Target: DUF1854 domain-containing protein from Bacillota (the sequence may be a single domain of it)

Target sequence: MKVPYIQGDNAKIERADLTHVNVTMYDGRKFENVQPRRLFPISGLRKYITLLDSEEKEVAIIRNLDTLMEDSKNAVDQCLNQYYLVPKIIRLYEIKEISGNINMHVLTDKGERKFEIWHRYNDIKIIHGTRMLFRDTADNRYEIEDIDKLDKVSRTKLATFI

Starting minibinder sequence: MYFFKKNFEALEKYFERFFDKDDSSSSSDRKEIKKLYEMMLKAAESGNFEAFFFLERALQKFAEKLDKQ

This is the structural model for those sequences.
Amino acid sequence: MKVPYIQGDNAKIERADLTHVNVTMYDGRKFENVQPRRLFPISGLRKYITLLDSEEKEVAIIRNLDTLMEDSKNAVDQCLNQYYLVPKIIRLYEIKEISGNINMHVLTDKGERKFEIWHRYNDIKIIHGTRMLFRDTADNRYEIEDIDKLDKVSRTKLATFI
Amino acid sequence: MYFFKKNFEALEKYFERFFDKDDSSSSSDRKEIKKLYEMMLKAAESGNFEAFFFLERALQKFAEKLDKQ
């Protein structure tokens, strides 16, 4: 079955978090906590934006972002900007506490990163039980998209740290 | 290339919407799209950013063509 196209006259889109939106179709269908992603991330920044559910299945497509109502366009733009800015952690090589600070060594979609986190409760955020956001001491951000999709070694290292 | 691999899967799913498995008239478009995907994957694996950019743009134009049918 074909997924719906979204345009300015058939849906309202509101930001749900850093990289996710809630969609209310005017026909009554709702898609909550879906992630906008560019189908053509290098050549086509404003056309063919797919909306993915938590299983990364496509639920809707925006053919042209500029046809959306201003508030909906801004919600999607903000989420796209954050998604492509924030490195996605694929593998956790090391997490340890040194002198009260948390030191992490990770592989991300943008390469390896080593960083420090000062405030466990302020700088590590768990969202909906499976997603994590990290802020390092230089105010850079990193994301685990889904803890349950990490390899077992990475999950174990993360779990011992709570 | 983890970024390109995830994006490639999304592209493949998007283009599947235009092809009925029983429609023989779409077989040449399906072949062309698959060829472009394979060339894009090769470009990404070799670090050939310029080739990847041109191939991605070709796929975008193909999507625009199919949308008008």
């Amino acid at each position: 079955m074909k997924v719906p196209y979204i345009q300015g006259d058939n849906a309202k889109i509101e930001r749900a978090d850093l990289t996710h939106v809630n969609v209310t179709m005017y026909d009554g269908r709702k898609f909550e906590n879906v992630q906008p992603r560019r189908l053509f991330p290098i050549s086509g920044l404003r056309k063919y934006i797919t909306l993915l559910d938590s299983e990364e299945k496509e639920v809707a497509i925006i053919r042209n972002l500029d046809t959306l109502m201003e508030d909906s366009k801004n919600a999607v733009d903000q989420c796209l900007n954050q998604y492509y800015l924030v490195p996605k952690i694929i593998r956790l090589y090391e997490i340890k506490e040194i002198s009260g600070n948390i030191n992490m060594h990770v592989l991300t979609d943008k390469g390896e990163r080593k960083f420090e986190i000062w405030h466990r409760y302020n700088d590590i955020k768990i969202i909906h039980g499976t997603r994590m956001l990290f802020r390092d001491t230089a105010d850079n951000r990193y994301e685990i998209e889904d803890i349950d999709k990490l390899d077992k070694v990475s999950r174990t290292k993360l779990a011992t740290f709570i | 290339m983890y970024f390109f691999k995830k994006n490639f899967e999304a592209l493949e799913k998007y283009f599947e919407r235009f092809f009925d498995k029983d429609d023989s008239s779409s077989s040449s478009d399906r072949k062309e799209i698959k060829k472009l995907y394979e060339m894009m994957l090769k470009a990404a694996e070799s670090g050939n950013f310029e080739a990847f950019f041109f191939l991605e743009r070709a796929l975008q134009k193909f999507a625009e063509k199919l949308d008008k049918q």

All structures and binding outcomes described here are computed predictions, not measurements.

## Variant 1

The binder substitutions Asn7Ile + Glu56Asp are predicted to impair binding. In the starting design, Asn7 on helix 1 hydrogen-bonds to the backbone of target Leu39, and Glu56 on helix 3 to the backbone of target Ile42 and Ser43. The variant cannot be placed reliably, and neither substitution can be singled out. The starting design remains the current lead, which only a predicted improvement replaces.

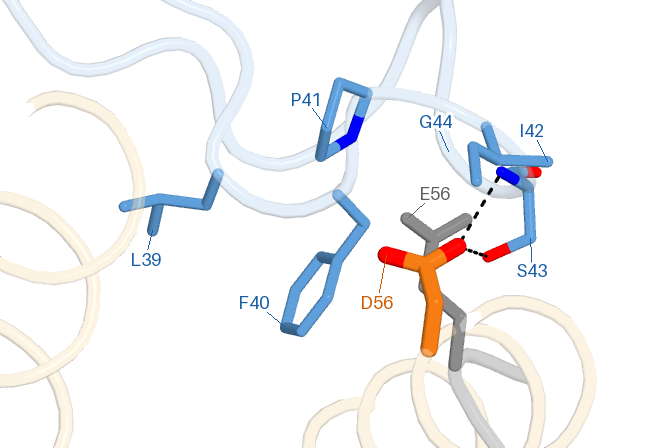
Glu56Asp beside target residues Leu39 to Gly44, with the old side chain gray, the new one orange and the target's residues blue. Here and below, any dashes link polar atoms that lie close in one sampled model; the text goes by what most predictions agree on, which may be fewer bonds.

## Variant 2

Phe3His, on helix 1, is predicted to be neutral and is not kept. The phenylalanine rests against target Pro41 and Tyr84, whereas the more polar histidine meets target Asp109. The new contact may roughly offset the lost ones.

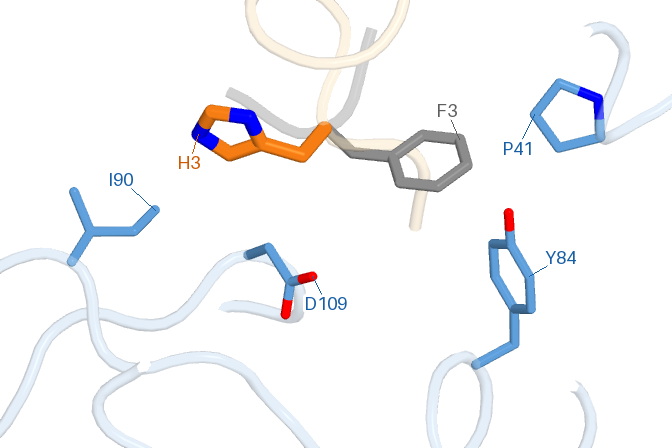
Phe3His with target Pro41, Tyr84, Ile90 and Asp109.

## Variant 3

Tyr14Phe is computed to be favorable and becomes the current lead. This helix 1 ring keeps its contacts with target Leu39, Tyr48 and Ile61 and adds Phe40. Such hydrophobic surroundings probably suit a ring with no hydroxyl to desolvate. Elsewhere, binder Asp67 gains a salt bridge to target Arg63, while binder Arg17 loses one to target Glu58.

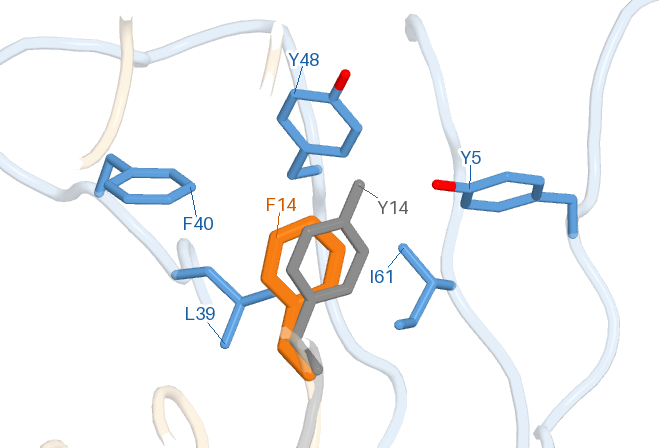
Tyr14Phe with target Leu39, Phe40, Tyr48 and Ile61, the old binder overlaid on the new pose.

## Variant 4

With Ala63Val, the design is expected to be a weaker binder. The alanine on helix 3 sits against target Phe40, and the valine variant has no well-defined bound position. A branched side chain may crowd this spot, and valine is also a poorer helix former.

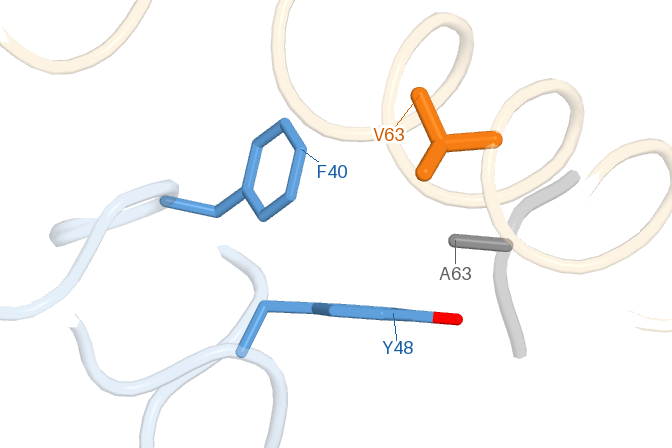
Ala63Val near target Phe40 and Tyr48.

## Variant 5

Phe18Leu + Leu59Lys is predicted to be strongly deleterious, leaving the binding mode uncertain. Binder Phe18 only grazes target Tyr5, and binder Leu59 only grazes target Phe40. Losing an aromatic ring or adding a charge could disturb the binder's own packing, but this pair cannot tell those possibilities apart.

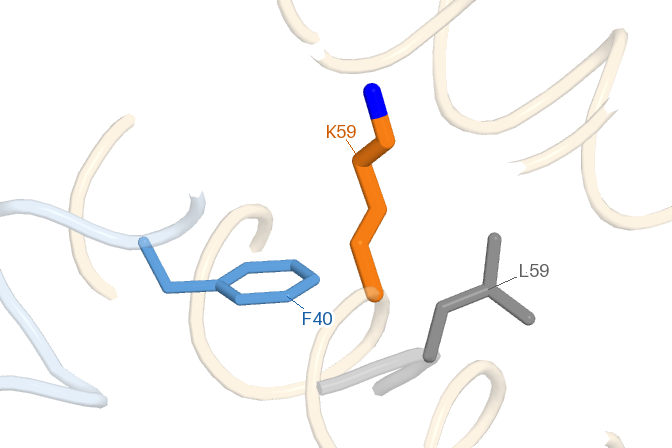
Leu59Lys beside target Phe40.

## Variant 6

Arg17Tyr + Glu50Leu is computed to be unfavorable, and no dependable complex emerges. Arg17, on helix 1, lies along target Lys2 and Tyr5 and hydrogen-bonds to Tyr5 and the Val3 backbone. Binder Glu50 has no lasting contact with the target. Losing the arginine's flexible reach and hydrogen-bond donors is a plausible cause, though it is not tested alone.

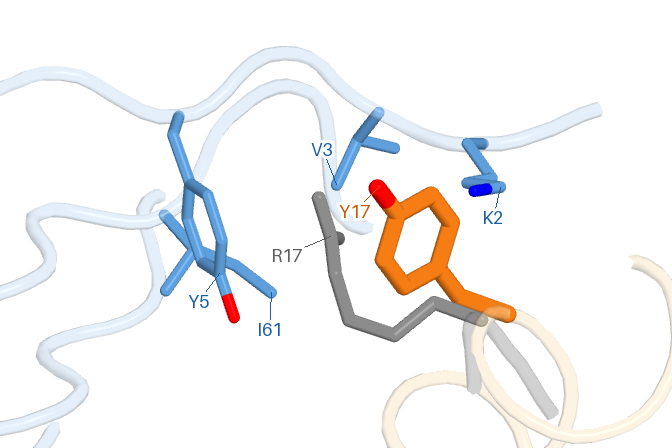
Arg17Tyr with target Lys2, Val3, Tyr5 and Ile61, the variant overlaid on the earlier pose.

## Variant 7

Glu56Asp + Leu59Ala is predicted to improve binding, and both helix 3 substitutions enter the current lead. The aspartate keeps the glutamate's hydrogen bonds to the target's Ile42–Ser43 loop and adds one from its own backbone to Ser43. Binder Ala59 meets target Phe40 more fully than the leucine does. The shorter side chains may let the helix settle closer, though the credit is shared. In hindsight, Asn7Ile looks the likelier problem in variant 1.

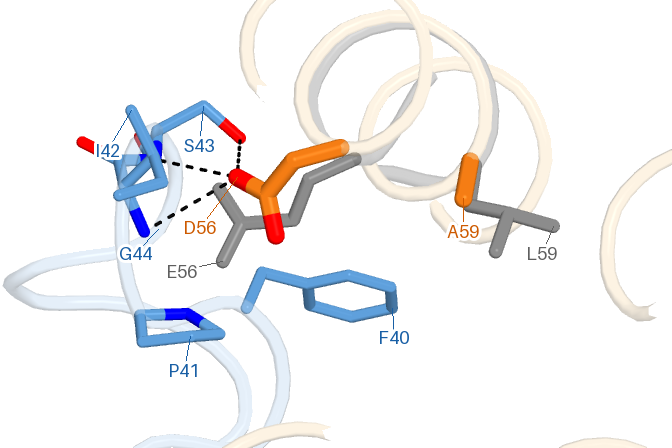
Glu56Asp + Leu59Ala with target Phe40 to Gly44, the old binder overlaid on the new pose.

## Variant 8

Gln60Leu is predicted to be beneficial and is carried forward. In the current lead, this helix 3 glutamine contacts only target Phe40, while leucine also reaches Ser43 and Tyr48. A nonpolar side chain probably fits these aromatic neighbors better than an amide with no hydrogen bond to the target. Binder Phe49 also gains contact with target Ile42.

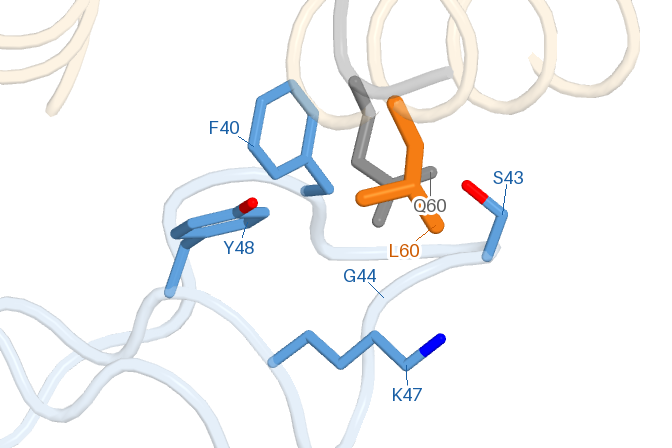
Gln60Leu among target Phe40, Ser43, Gly44, Lys47 and Tyr48.

## Variant 9

Asn7Gln + Ala10Pro is expected to give a weaker binder. Asn7, which now hydrogen-bonds to target Arg37, gives way to a glutamine that bonds to the target's Arg38 backbone. The binder shifts, and its Tyr2 loses target Lys88, Asp109 and Glu145. Position 10 hardly meets the target either way, but proline may distort helix 1, and the longer amide may contribute too.

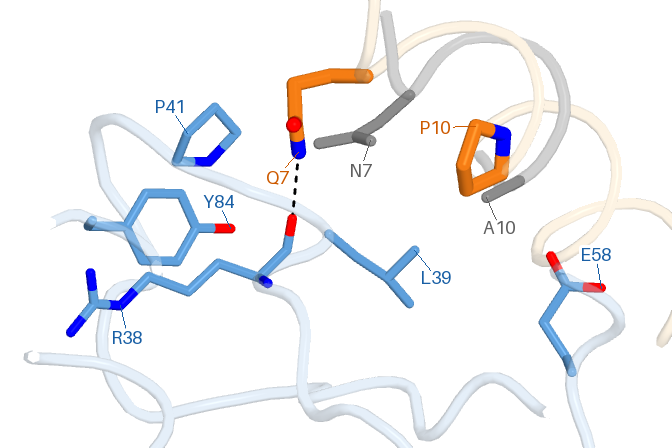
Asn7Gln + Ala10Pro with target Arg38, Leu39, Pro41 and Glu58, the old binder overlaid on the new pose.

## Variant 10

Lys13His + Leu60Trp is predicted to impair binding. Binder His13 gains a hydrogen bond to target Glu58, which the lysine only brushes. The tryptophan trades target Tyr48 for Gly44, and binder Asp56 loses its backbone hydrogen bond to target Ser43. The large ring may fit poorly here, although its effect is not separated from the histidine's.

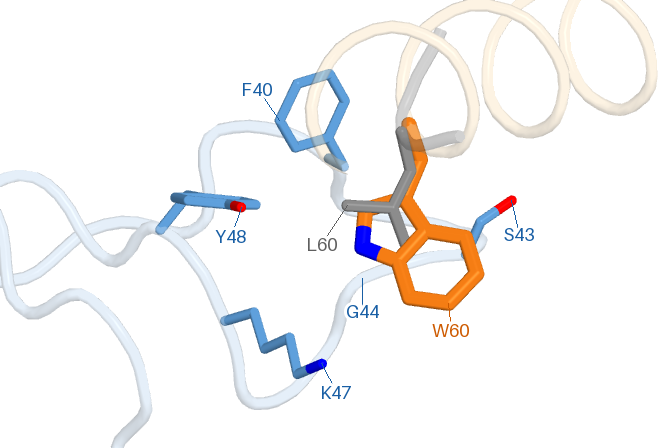
Leu60Trp among target Phe40, Ser43, Gly44, Lys47 and Tyr48.

## Variant 11

Phe15Met + Leu60Arg is computed to be highly unfavorable, with no trustworthy bound arrangement. Binder Phe15 and Leu60 both lean on target Phe40, from helices 1 and 3 respectively. The pair removes an aromatic partner and brings a positive charge close to target Lys47, and either could be costly.

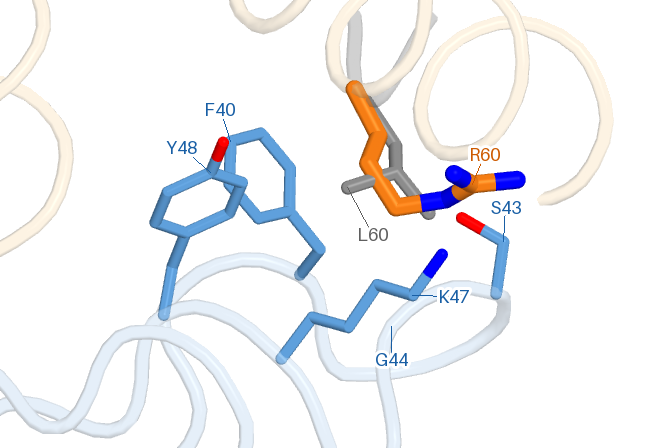
Leu60Arg with target Phe40, Lys47 and Tyr48, the variant overlaid on the earlier pose.

## Variant 12

Leu11Ile + Ala63Leu is expected to make a much weaker binder. Leu11, on helix 1, spans target Leu39 and Phe40, but isoleucine keeps only Leu39. Binder Leu63 adds target Tyr48, yet the complex rearranges and binder Phe14 also loses target Phe40. Together with variant 4, this suggests little room at position 63, though the isoleucine may share the blame.

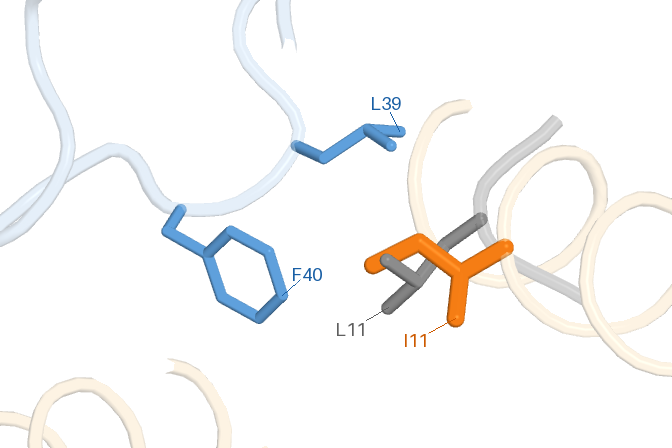
Leu11Ile with target Leu39 and Phe40, the old binder overlaid on the new pose.

## Variant 13

Phe18Leu alone is predicted to impair binding severely. Either side chain makes only glancing contact with target Tyr5, so direct contacts do not explain the drop. However, binder Arg17 loses its hydrogen bonds to target Val3 and Tyr5 and pairs with target Glu58 instead. Phe18 may support this end of helix 1, and its loss could account for variant 5 without any harm from Leu59Lys.

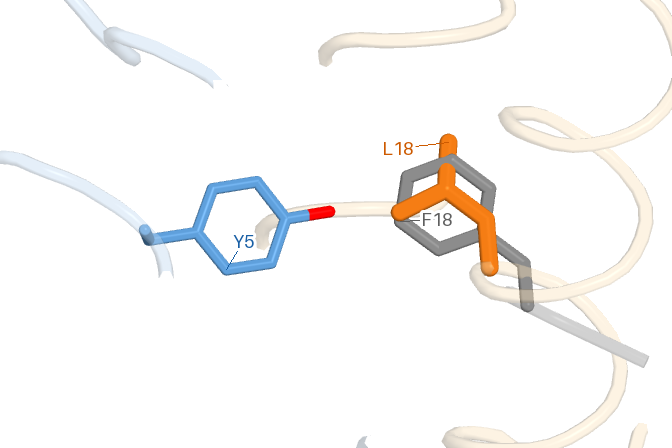
Phe18Leu beside target Tyr5.

## Variant 14

Ala10Gln + Leu60Met is predicted to be deleterious. The glutamine reaches target Leu52 and hydrogen-bonds to the backbone of the target's Glu56. The methionine leaves target Tyr48 for Gly44 and Lys47, while binder Tyr2 loses target Lys88 and Glu145. The new contacts apparently fail to compensate, though neither substitution is isolated.

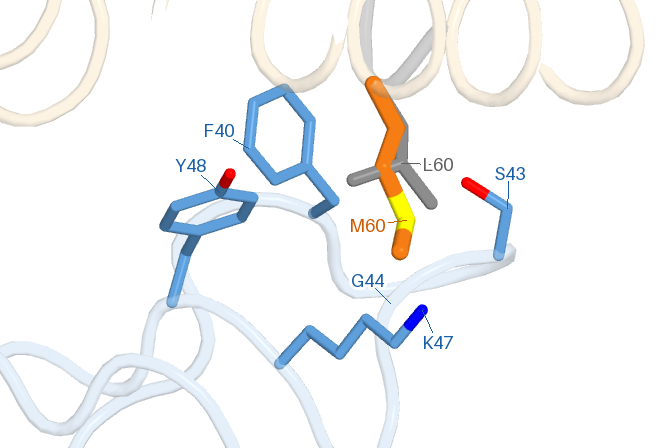
Leu60Met among target Phe40, Ser43, Gly44, Lys47 and Tyr48.

## Variant 15

Asp20Trp, in the loop after helix 1, is computed to be unfavorable. Neither residue engages the target consistently, so the cause is probably indirect, perhaps a change in loop shape. Binder Arg17 loses its hydrogen bond to target Tyr5, and binder Phe49 slips off target Ile42.

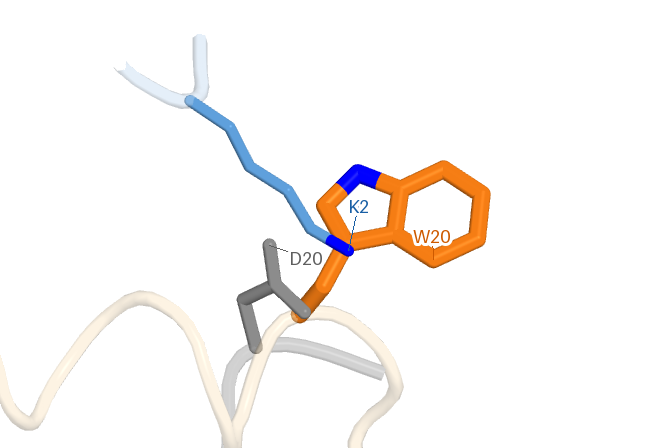
Asp20Trp with target Lys2.

## Variant 16

For Phe49Tyr + Asp56Ser, the prediction is a much weaker binder. The tyrosine gives up the phenylalanine's contact with target Ile42. The serine retains only the hydrogen bond from its own backbone to target Ser43, losing the carboxylate's hold on that loop. Both changes loosen the grip around target Ile42, which probably explains their joint cost.

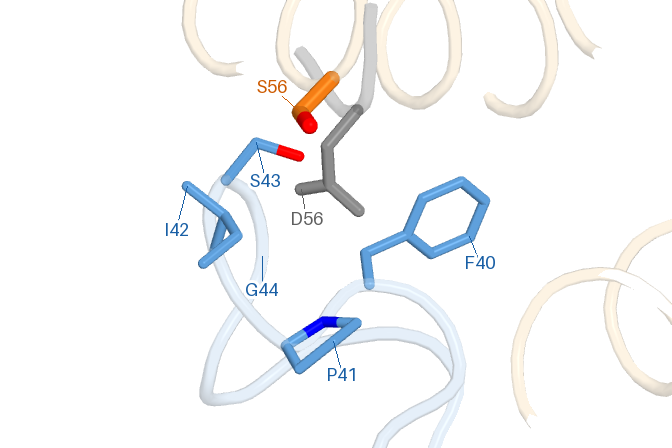
Asp56Ser beside target Phe40 to Gly44.

## Variant 17

Tyr2Glu + Ala59Ser is predicted to be strongly deleterious. Binder Tyr2 lies against target Lys88, Ile90 and Asp109 and hydrogen-bonds to Glu145, whereas glutamate touches only target Lys149. Binder Phe3 also loses target Tyr83 and Tyr84. Since binder Ser59 still meets target Phe40, the loosened start of helix 1 is the likelier cause, though this is not isolated.

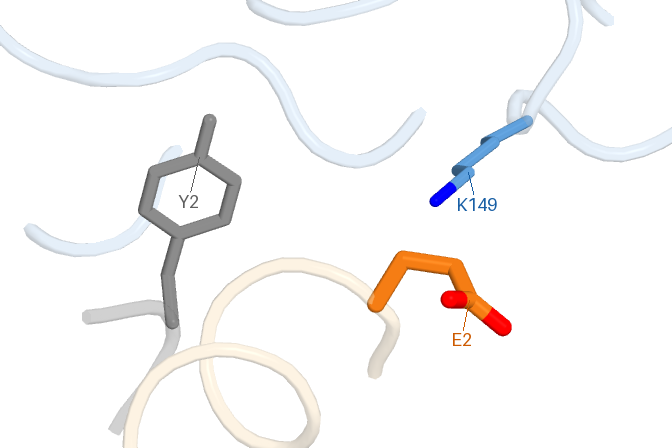
Tyr2Glu with target Lys149, the old binder overlaid on the new pose.

## Variant 18

Glu64Ile, on helix 3, is predicted to leave binding essentially unchanged and is not adopted. A salt bridge to target Lys47 gives way to faint contact with Lys47 and Tyr48. The ion pair seems to contribute little, as is common at an exposed edge.

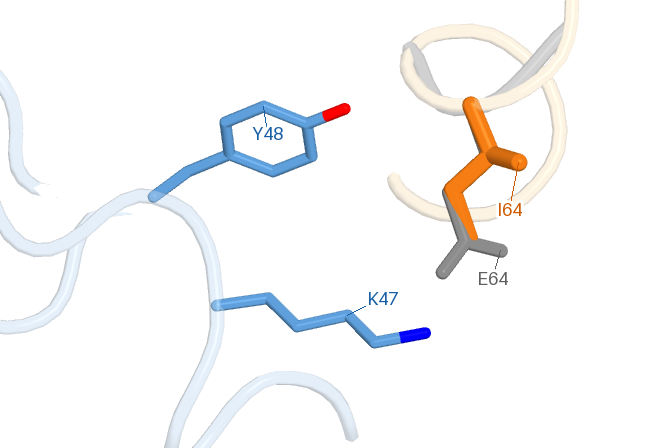
Glu64Ile with target Lys47 and Tyr48, the old binder overlaid on the new pose.

## Variant 19

Phe53Met + Lys68Ala is expected to give a stronger binder, and both helix 3 substitutions are kept. Methionine preserves the contact with target Ile42, and position 68 stays clear of the target. Binder Phe52 gains target Pro41, and binder Asp67 gains contact with target Tyr5. Flexible methionine may ease packing, or alanine may stabilize the helix, but the contacts do not settle which matters.

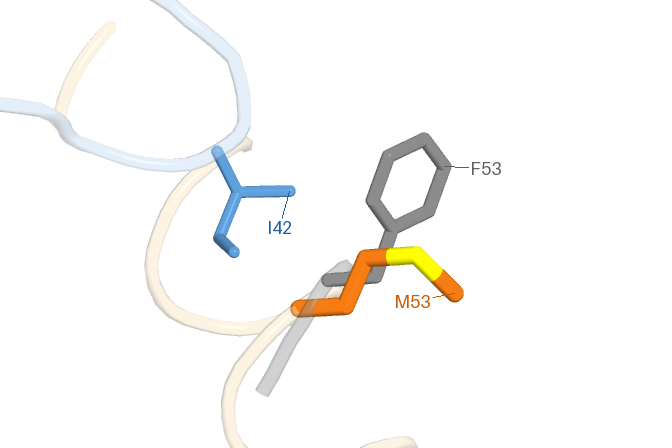
Phe53Met beside target Ile42.

## Final design

The best design carries Tyr14Phe + Phe53Met + Glu56Asp + Leu59Ala + Gln60Leu + Lys68Ala. It is expected to be a much stronger binder than the starting design, and its interface is modelled with confidence.

Final sequence: MYFFKKNFEALEKFFERFFDKDDSSSSSDRKEIKKLYEMMLKAAESGNFEAFMFLDRAALKFAEKLDAQ

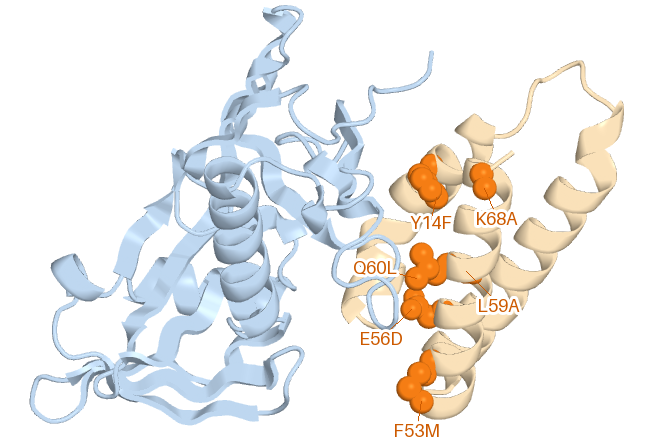
The final complex, with the target pale blue, the binder pale orange and the side chains that differ from the start as orange spheres.

## What this target wants

The predictions favor a close hydrophobic fit around target Leu39, Phe40 and Tyr48, supplied by binder Leu11, Phe14, Phe15 and Leu60, with small alanines at 59 and 63. Phenylalanine at 14 and leucine at 60 each improve predicted binding on their own. Binder Phe49, Phe52 and Met53 cover target Ile42, while a carboxylate at binder position 56 hydrogen-bonds to the Ile42–Ser43 loop.

Toward the edges, the favored design keeps Tyr2 near target Lys88 and Glu145, Asn7 at target Arg37, Arg17 at target Val3 and Tyr5, and Asp67 at target Tyr5, Tyr48 and Arg63. Binder positions 3 and 64 each tolerate the one alternative tried.

The predictions argue against Ala63Val, Phe18Leu and Asp20Trp individually, even though the last two positions have little or no direct contact with the target. With less certainty, because they appear only in pairs, they also disfavor proline in helix 1, replacing binder Tyr2, Asn7 or Arg17, serine at 56, and tryptophan, arginine or methionine in place of Leu60.